Researcher: The target is a mostly helical piece of SRP54 isoform 2, a subunit of the signal recognition particle, and the binder is a 120-residue nanobody.

Target sequence: MVLADLGRKITSALRSLSNATIINEEVLNAMLKEVCTALLEADVNIKLVKQLRENVKSAIDLEEMASGLNKRKMIQHAVFKELVKVKVYQHYESINSVLLSPF

Starting nanobody: QVQLQESGGGLVQAGGSLRLSCAASGSISSLDAMGWYRQAPGKQRELVAHSVSDLGEIYADSVKGRFTISRDNAKNTVYLQMNSLKPEDTAVYYCNARRDYNPYTTIHYWGQGTQVTVSS

Predicted structure:
């Protein structure tokens, strides 16, 4: 996989939150699966991918979150936080395009 | 050291089915993933399917719905069931196993490959 493809796939996965009418557990899990799949295809360390999935899920309480606007921003922030680890540990500088993307 | 032995390749007509097997031996505890890549003449090696611990299975878009990866943990063997085969599936199929020691270190192990040829 070329580096531009990784950033594009992750950005696409995150945009699914903006396009969803209701942010529920099904939508969250589908977005996370897309992110994880893209990272695995780019040969990112599997322990980092597992950590990203679990940390995002643990940081998000869909039942306690305020309605739509804050929910999307909190989920994106949690994913960005974990992507920074992938950038640092694996030297995946191509992730910078995702981290700097407007949402 | 991990050794991978593929079997099940061959010649098959378009629309047919084939099942590949890959047995792992050696230092096989703590393997994080097993799966299949393929390489057609003149093309780069590409992922076909991987079974990744508790993250599930990943598939290339070109094989989704037609190929199924499965694993027999007792035998440390991974299978690739290939249905509705097309001539563009013709390639050498390589078994791959992956061990991630820490966030900085990933080791891949490769089999010798098995030829799959799909005739029209």
């Amino acid at each position: 996989m070329v580096l531009a493809d990784l950033g594009r796939k992750i950005t696409s996965a995150l945009r699914s939150l903006s396009n969803a009418t209701i942010i529920n557990e099904e939508v969250l899990n589908a977005m996370l699966k897309e992110v994880c799949t893209a990272l695995l295809e780019a040969d990112v360390n599997i322990k980092l991918v597992k950590q990203l999935r679990e940390n995002v899920k643990s940081a998000i309480d869909l039942e306690e979150m305020a309605s739509g606007l804050n929910k999307r921003k909190m989920i994106q922030h949690a994913v960005f936080k974990e992507l920074v680890k992938v950038k640092v540990y694996q030297h995946y500088e191509s992730i910078n395009s995702v981290l700097l993307s407007p949402f | 050291q991990v050794q991978l032995q593929e079997s099940g390749g061959g010649l098959v007509q378009a629309g047919g089915s084939l099942r590949l097997s890959c047995a792992a031996s050696g230092s096989i505890s703590s393997l994080d993933a097993m799966g299949w890549y393929r390489q057609a003449p003149g093309k780069q090696r590409e992922l076909v399917a991987h079974s990744v611990s508790d993250l599930g299975e990943i598939y290339a878009d070109s094989v989704k719905g037609r190929f199924t990866i499965s694993r027999d943990n007792a035998k440390n063997t991974v299978y690739l069931q290939m249905n509705s085969l097309k001539p563009e599936d013709t390639a050498v199929y390589y078994c791959n196993a992956r061990r991630d020691y820490n966030p900085y270190t990933t080791i891949h192990y490769w089999g010798q490959g098995t030829q799959v040829t799909v005739s029209s």

Numbering runs sequentially along each chain rather than by an antibody scheme. What is the site like?

Modeller: It spans target helices and the loop carrying D43 and N45. The target's L40, I46, L48 and V49 offer nonpolar surface, bordered by acidic E41 and basic K47, K50 and R53. All the structures and outcomes here are computed predictions, untested by experiment.

Researcher: Assuming the L55I+I58L+Y104R+T105A variant were built, would it beat the starting design, our baseline, at binding?

Modeller: Probably not; it is predicted to fall short. In the baseline, L55 and I58 of CDR2 cover the target's L40, while in CDR3, Y104 rests on target Y89 and T105 grazes target N45. The variant has no reliable pose, so the loss cannot be traced to any one replacement.

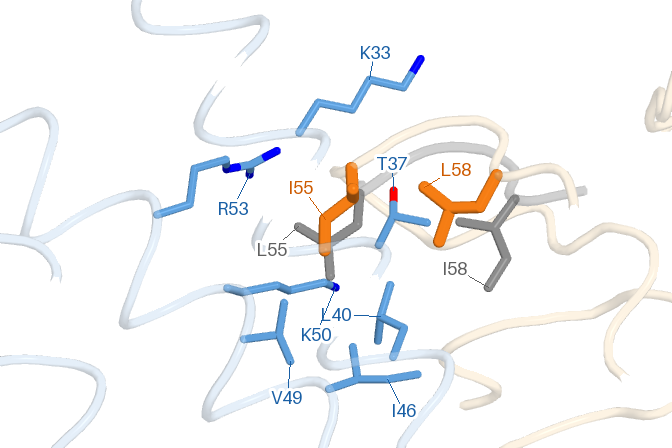
L55I and I58L near target T37, L40 and V49, with old side chains gray, new ones orange and target residues blue. Dashes in these pictures mark polar contacts in a single prediction; the description keeps to bonds found in a majority of the models.

Researcher: Does A33I, in CDR1, improve complementarity at the interface?

Modeller: No, predicted binding worsens. The alanine only brushes target I46, and the isoleucine variant cannot be placed with confidence. A larger, branched side chain may be hard to accommodate among these particular neighbours.

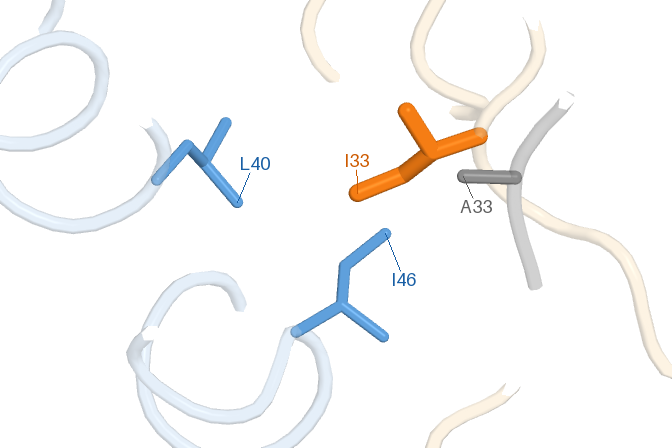
A33I beside target L40 and I46.

Researcher: What is the expected affinity change for D32N+I58M?

Modeller: None to speak of. Neutralising D32 in CDR1 removes its salt bridge to target K47 but preserves packing on I46. M58 reaches target C36 as well as T37 and L40. The effects may cancel or may each be small, and the baseline stands.

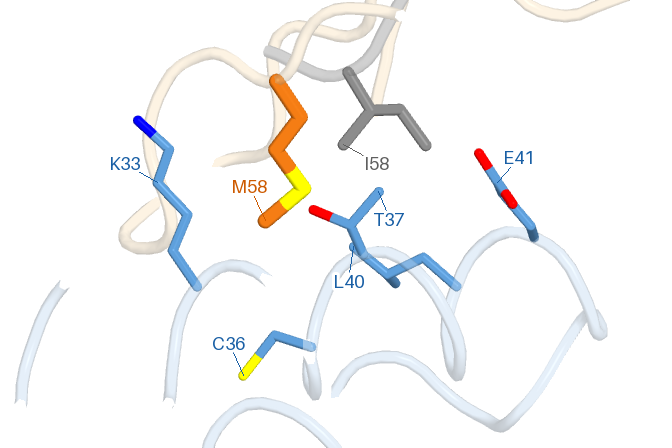
I58M near target C36, T37 and L40.

Researcher: If T105F were built, would it bind better than the baseline?

Modeller: Probably not; they are predicted to be even. Phenylalanine only skims target N45, as threonine does, so the ring apparently finds little to cover.

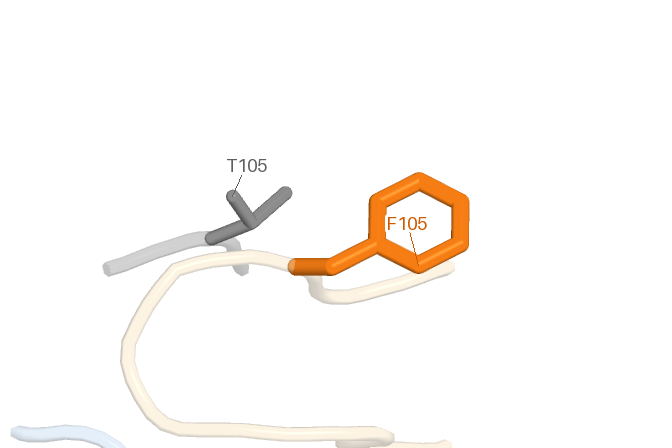
T105F, with no target residue close enough to be drawn.

Researcher: Does L55Y+P103S+Y104W+H108N improve the fit?

Modeller: No, modelled binding is about unchanged. Y55 leaves the target's V49, K50 and R53 and hydrogen-bonds to T37 and the K33 backbone. In CDR3, S103 and W104 give up packing around target L48 and Y89, and N108 loses the hydrogen bond to target D43, which framework Y37 now engages. Gains plausibly offset losses, and nothing is carried forward.

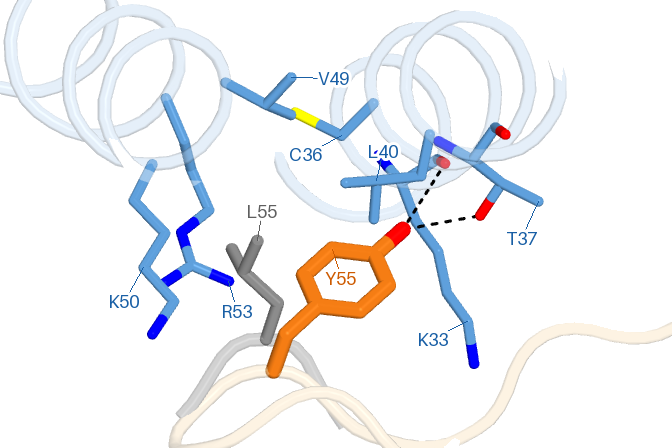
L55Y among target K33, C36, T37 and L40.

Researcher: What affinity change is expected for V52P+L55R+N102H+P103R?

Modeller: A large decrease, with no trustworthy pose. The baseline's V52, L55 and P103 all cover nonpolar target residues, and its N102 backbone bonds to target N45. Proline could distort CDR2, and the arginines bring positive charge near the target's K47, K50 and R53, but neither explanation is isolated.

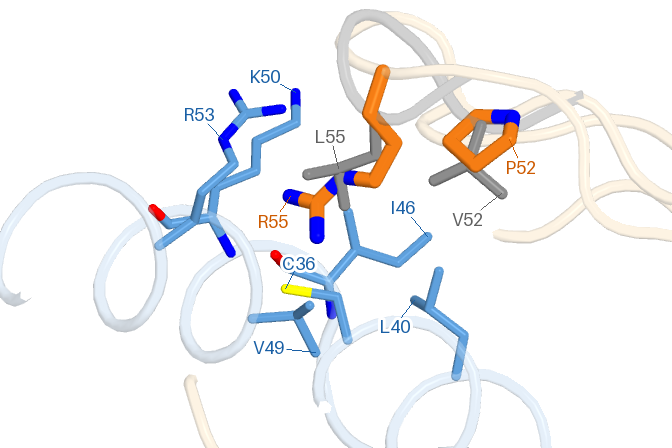
L55R and V52P laid onto the baseline pose, near target L40, I46, K50 and R53.

Researcher: Would D100Y, in CDR3, beat the baseline at binding?

Modeller: Probably not; it is predicted to fall far short. D100 hydrogen-bonds to target N45 and the I46 backbone, whereas the tyrosine variant has no dependable placement. A short polar side chain can tuck against backbone at the start of a helix, where a bulky ring probably cannot.

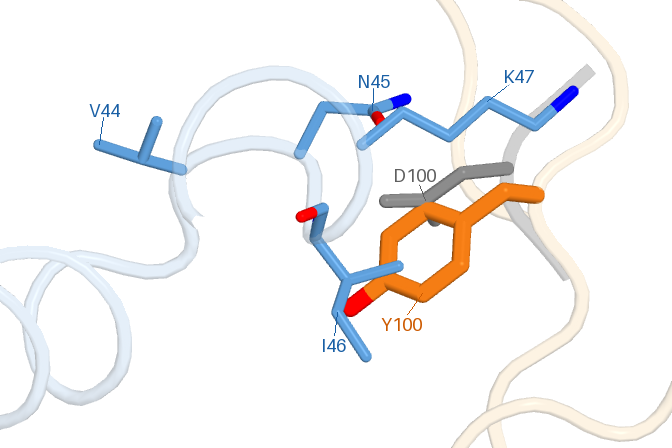
D100Y beside target N45, I46 and K47.

Researcher: Does T106Y make the surfaces more complementary?

Modeller: No, computed binding stays about level. This CDR3 threonine just grazes target N45, and the tyrosine makes no lasting contact, suggesting a peripheral position. The starting design remains the baseline.

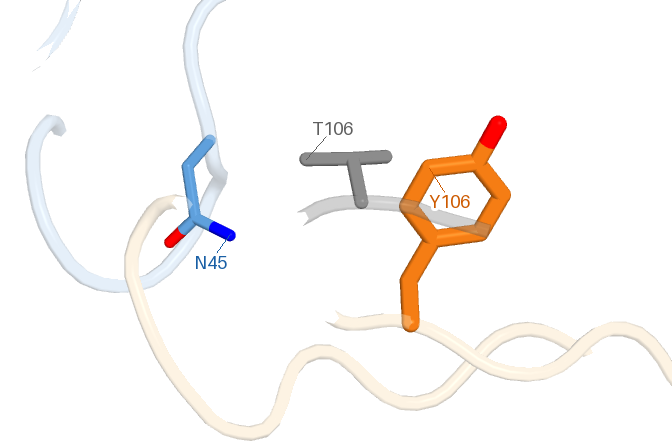
T106Y near target N45.

Researcher: What is the expected affinity change for D54F+P103Y?

Modeller: An increase, so this becomes the baseline. In CDR2, F54 trades salt bridges to target K50 and R53 for packing against I46, V49, K50 and R53; lysine and arginine have long carbon stems that can support a ring. Neighbouring L55 shifts to target K33 and C36. Y103 keeps proline's contacts with target L48 and Y89, adding K47 and a hydrogen bond to Q51. Either ring, or both, could explain the gain.

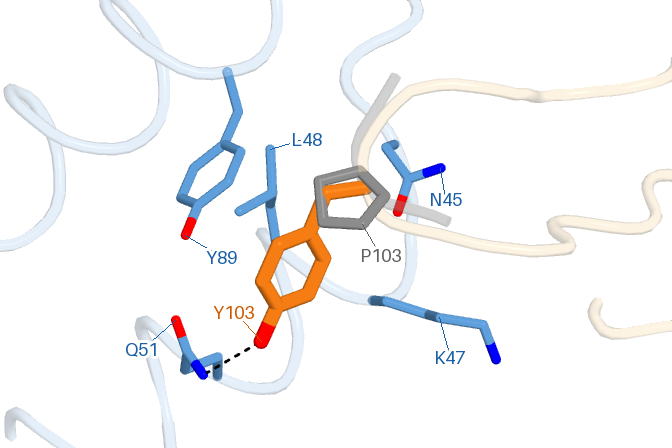
P103Y among target K47, L48, Q51 and Y89.

Researcher: Assuming Y103A+H108S were built, would it outbind that baseline?

Modeller: Probably not; its predicted binding is weaker. A103 makes a backbone hydrogen bond to target N45 but loses the ring's contacts with K47, L48, Q51 and Y89. S108 still bonds to target D43, though without histidine's packing. The missing tyrosine seems the likelier cause, although the replacements are not separated.

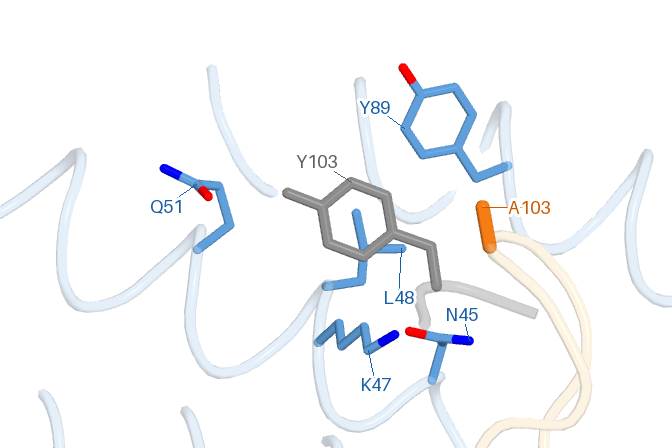
Y103A near target N45, K47, L48 and Y89.

Researcher: Does L55M improve complementarity?

Modeller: No, predicted binding worsens, so leucine stays. Both side chains lie against target K33 and C36, and the contacts do not explain the difference.

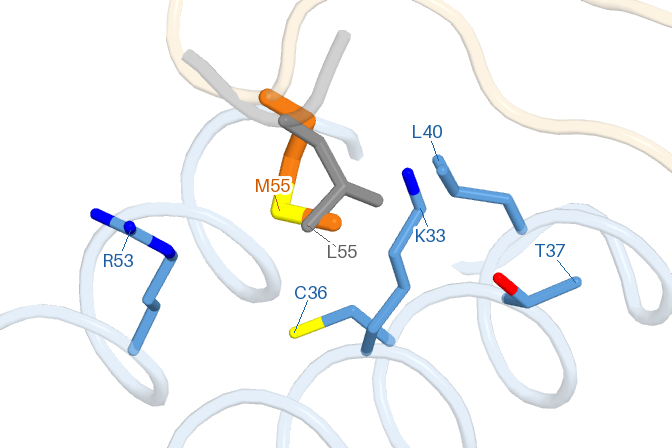
L55M beside target K33 and C36.

Researcher: How is affinity expected to change with A33I+S53Y+I58D+D100S?

Modeller: It is predicted to rise, and all four replacements enter the baseline. I33 now sits against target L40 and I46, and Y53 reaches target K50, where serine has no steady contact. S100 preserves the hydrogen bonds to target N45 and the I46 backbone. D58 looks unfavourable, giving up packing and approaching the like-charged target E41, so the others may be compensating. A33I loses on its own in the starting design, so it either depends on its surroundings or is outweighed here.

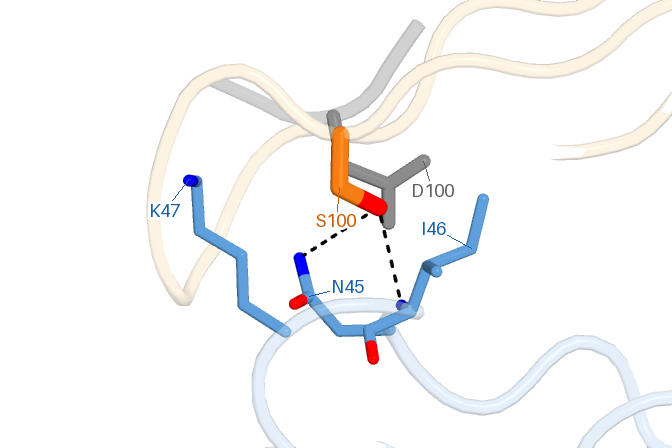
D100S beside target N45, I46 and K47.

Researcher: If I33T+F54L+R99T+Y101Q were made, would it bind better?

Modeller: Probably not; it is predicted to be far weaker, with no well-defined pose. The baseline's R99 and Y101 in CDR3 hardly meet the target, while I33 and F54 together cover target L40, I46, V49 and K50. Shrinking that nonpolar cover is a plausible cause, though the CDR3 replacements could also alter the loop's shape.

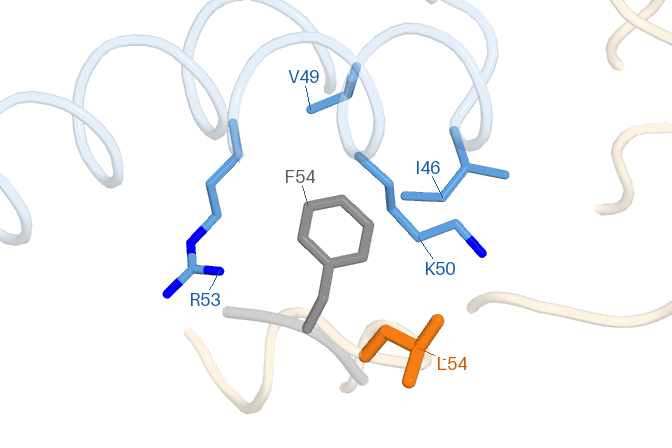
F54L near target I46, V49, K50 and R53.

Researcher: Does Y53A+L55I+S100G+Y104W give a better fit?

Modeller: No, modelled binding worsens greatly, and the pose is uncertain. Alanine removes the ring lying on target K50, and glycine removes the hydroxyl beside target N45 and I46. The other replacements alter side chains touching target K33, C36 and Y89. Any of these could contribute.

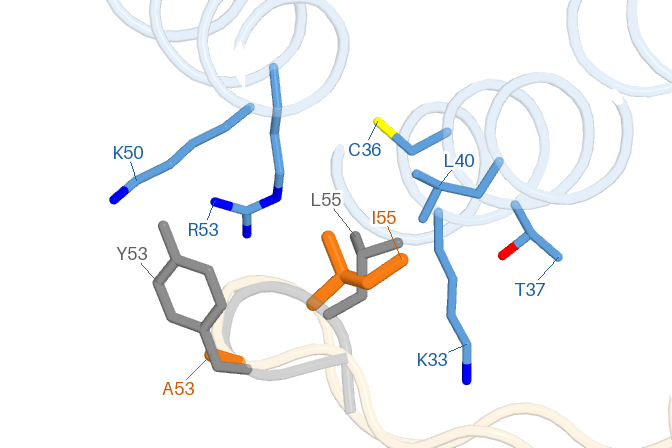
L55I and Y53A near target K33, C36 and K50.

Researcher: What is the expected affinity change for L55M on the present baseline?

Modeller: An increase, and methionine is carried forward. It keeps leucine's contacts with target K33 and C36 and also reaches R53. The binder's Y37 and H50 gain hydrogen bonds to target E41 and T37 respectively, although F54 leaves target I46 and Y103 leaves target Q51. The same replacement loses on the previous baseline, so the intervening changes presumably let this flexible side chain settle differently.

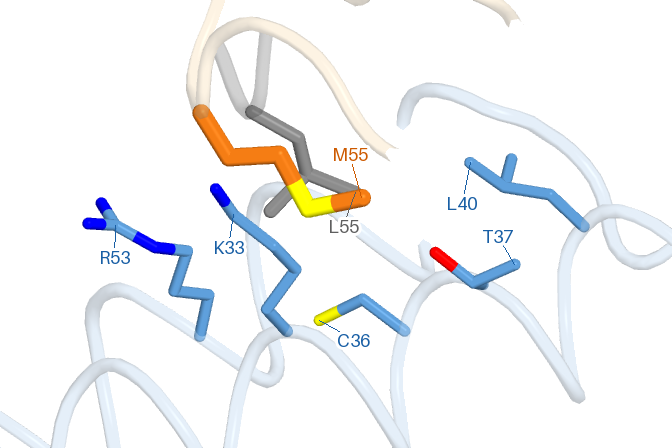
L55M among target K33, C36 and R53.

Researcher: Would R98K+S100D+Y104L+T105V, all in CDR3, beat that design at binding?

Modeller: Probably not; the predictions put them level, and the baseline stays. K98 retains the salt bridge to target E41 but loses arginine's bond to the L40 backbone. D100 adds hydrogen bonds to target N45 and the K47 backbone, while L104 and V105 stay at the fringe. Both serine and aspartate appear workable at binder position 100.

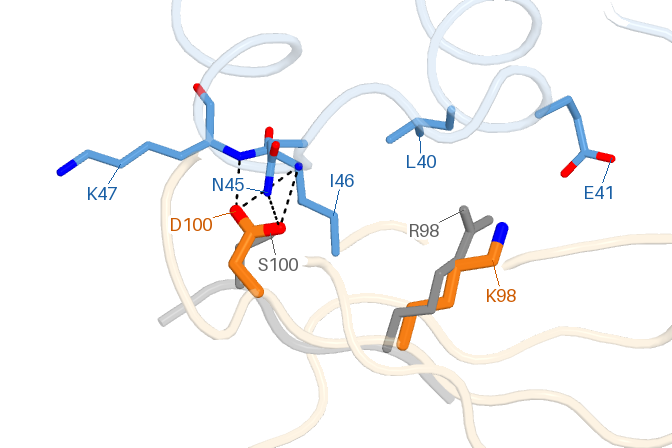
S100D and R98K near target L40, E41, N45 and I46.

Researcher: Does Y104F improve complementarity?

Modeller: No, predicted binding is essentially unchanged, so tyrosine stays. Phenylalanine rests more fully on target Y89, while the binder's H50 loses its bond to target T37. The hydroxyl seems to matter little.

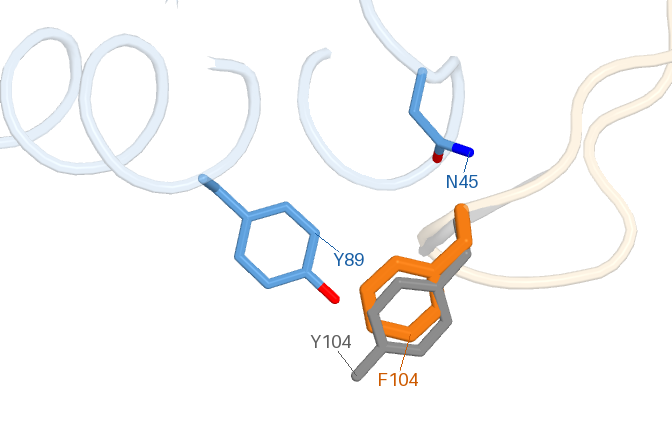
Y104F near target N45 and Y89.

Researcher: What affinity change is expected for F54L+Y103F?

Modeller: A large decrease, with no reliable placement. In the baseline, F54 lies across target V49, K50 and R53, and Y103 across target K47, L48 and Y89. F54L appears in another design that falls sharply, which casts suspicion on losing that ring. It is never tried alone, however, so the tyrosine hydroxyl may matter too.

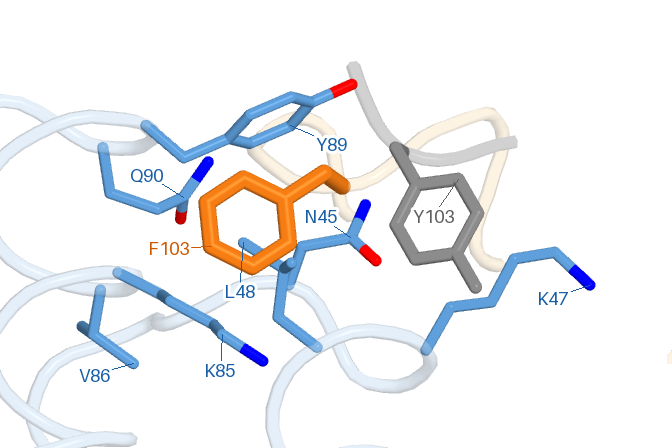
Y103F laid onto the baseline pose, near target K47, L48 and Y89.

Researcher: Which design is best overall?

Modeller: The one carrying A33I+S53Y+D54F+L55M+I58D+D100S+P103Y. It is predicted to bind far better than the start, with moderate confidence in its modelled interface.

Final sequence: QVQLQESGGGLVQAGGSLRLSCAASGSISSLDIMGWYRQAPGKQRELVAHSVYFMGEDYADSVKGRFTISRDNAKNTVYLQMNSLKPEDTAVYYCNARRSYNYYTTIHYWGQGTQVTVSS

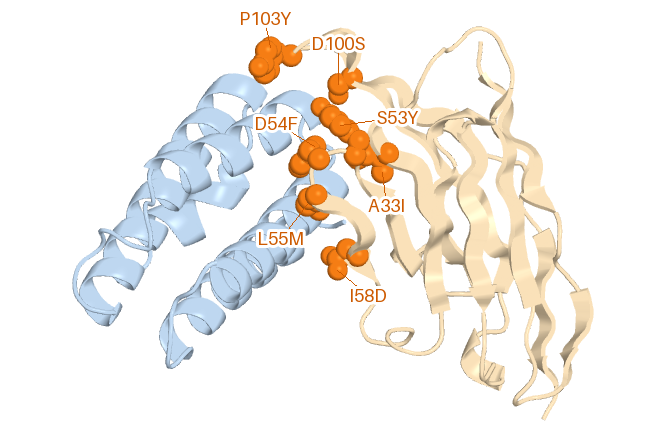
The final complex, with the target pale blue, the binder pale orange and side chains that differ from the start as orange spheres.

Researcher: What does this target want from a binder?

Modeller: The predictions favor aromatic rings at binder positions 54 and 103, introduced together: phenylalanine over target V49, K50 and R53, and tyrosine over target K47, L48 and Y89. At position 100 they favor a short hydrogen-bonding side chain, serine or aspartate, against the target's I46 backbone.

In the best design, I33 and V52 provide nonpolar cover around target L40 and I46, Y53 meets target K50, and M55 spans target K33, C36 and R53. Both I33 and M55 lose in other settings, so neither is a safe choice alone. Along the acidic edge, Y37 and a basic residue at 98 meet target E41, and H108 bonds to target D43.

The predictions argue against a bulky ring at binder position 100 and, less directly, against shrinking the rings at 54 and 103 or combining proline at 52 with arginines facing the basic helix. Replacements at binder positions 104 to 106 offer little predicted benefit.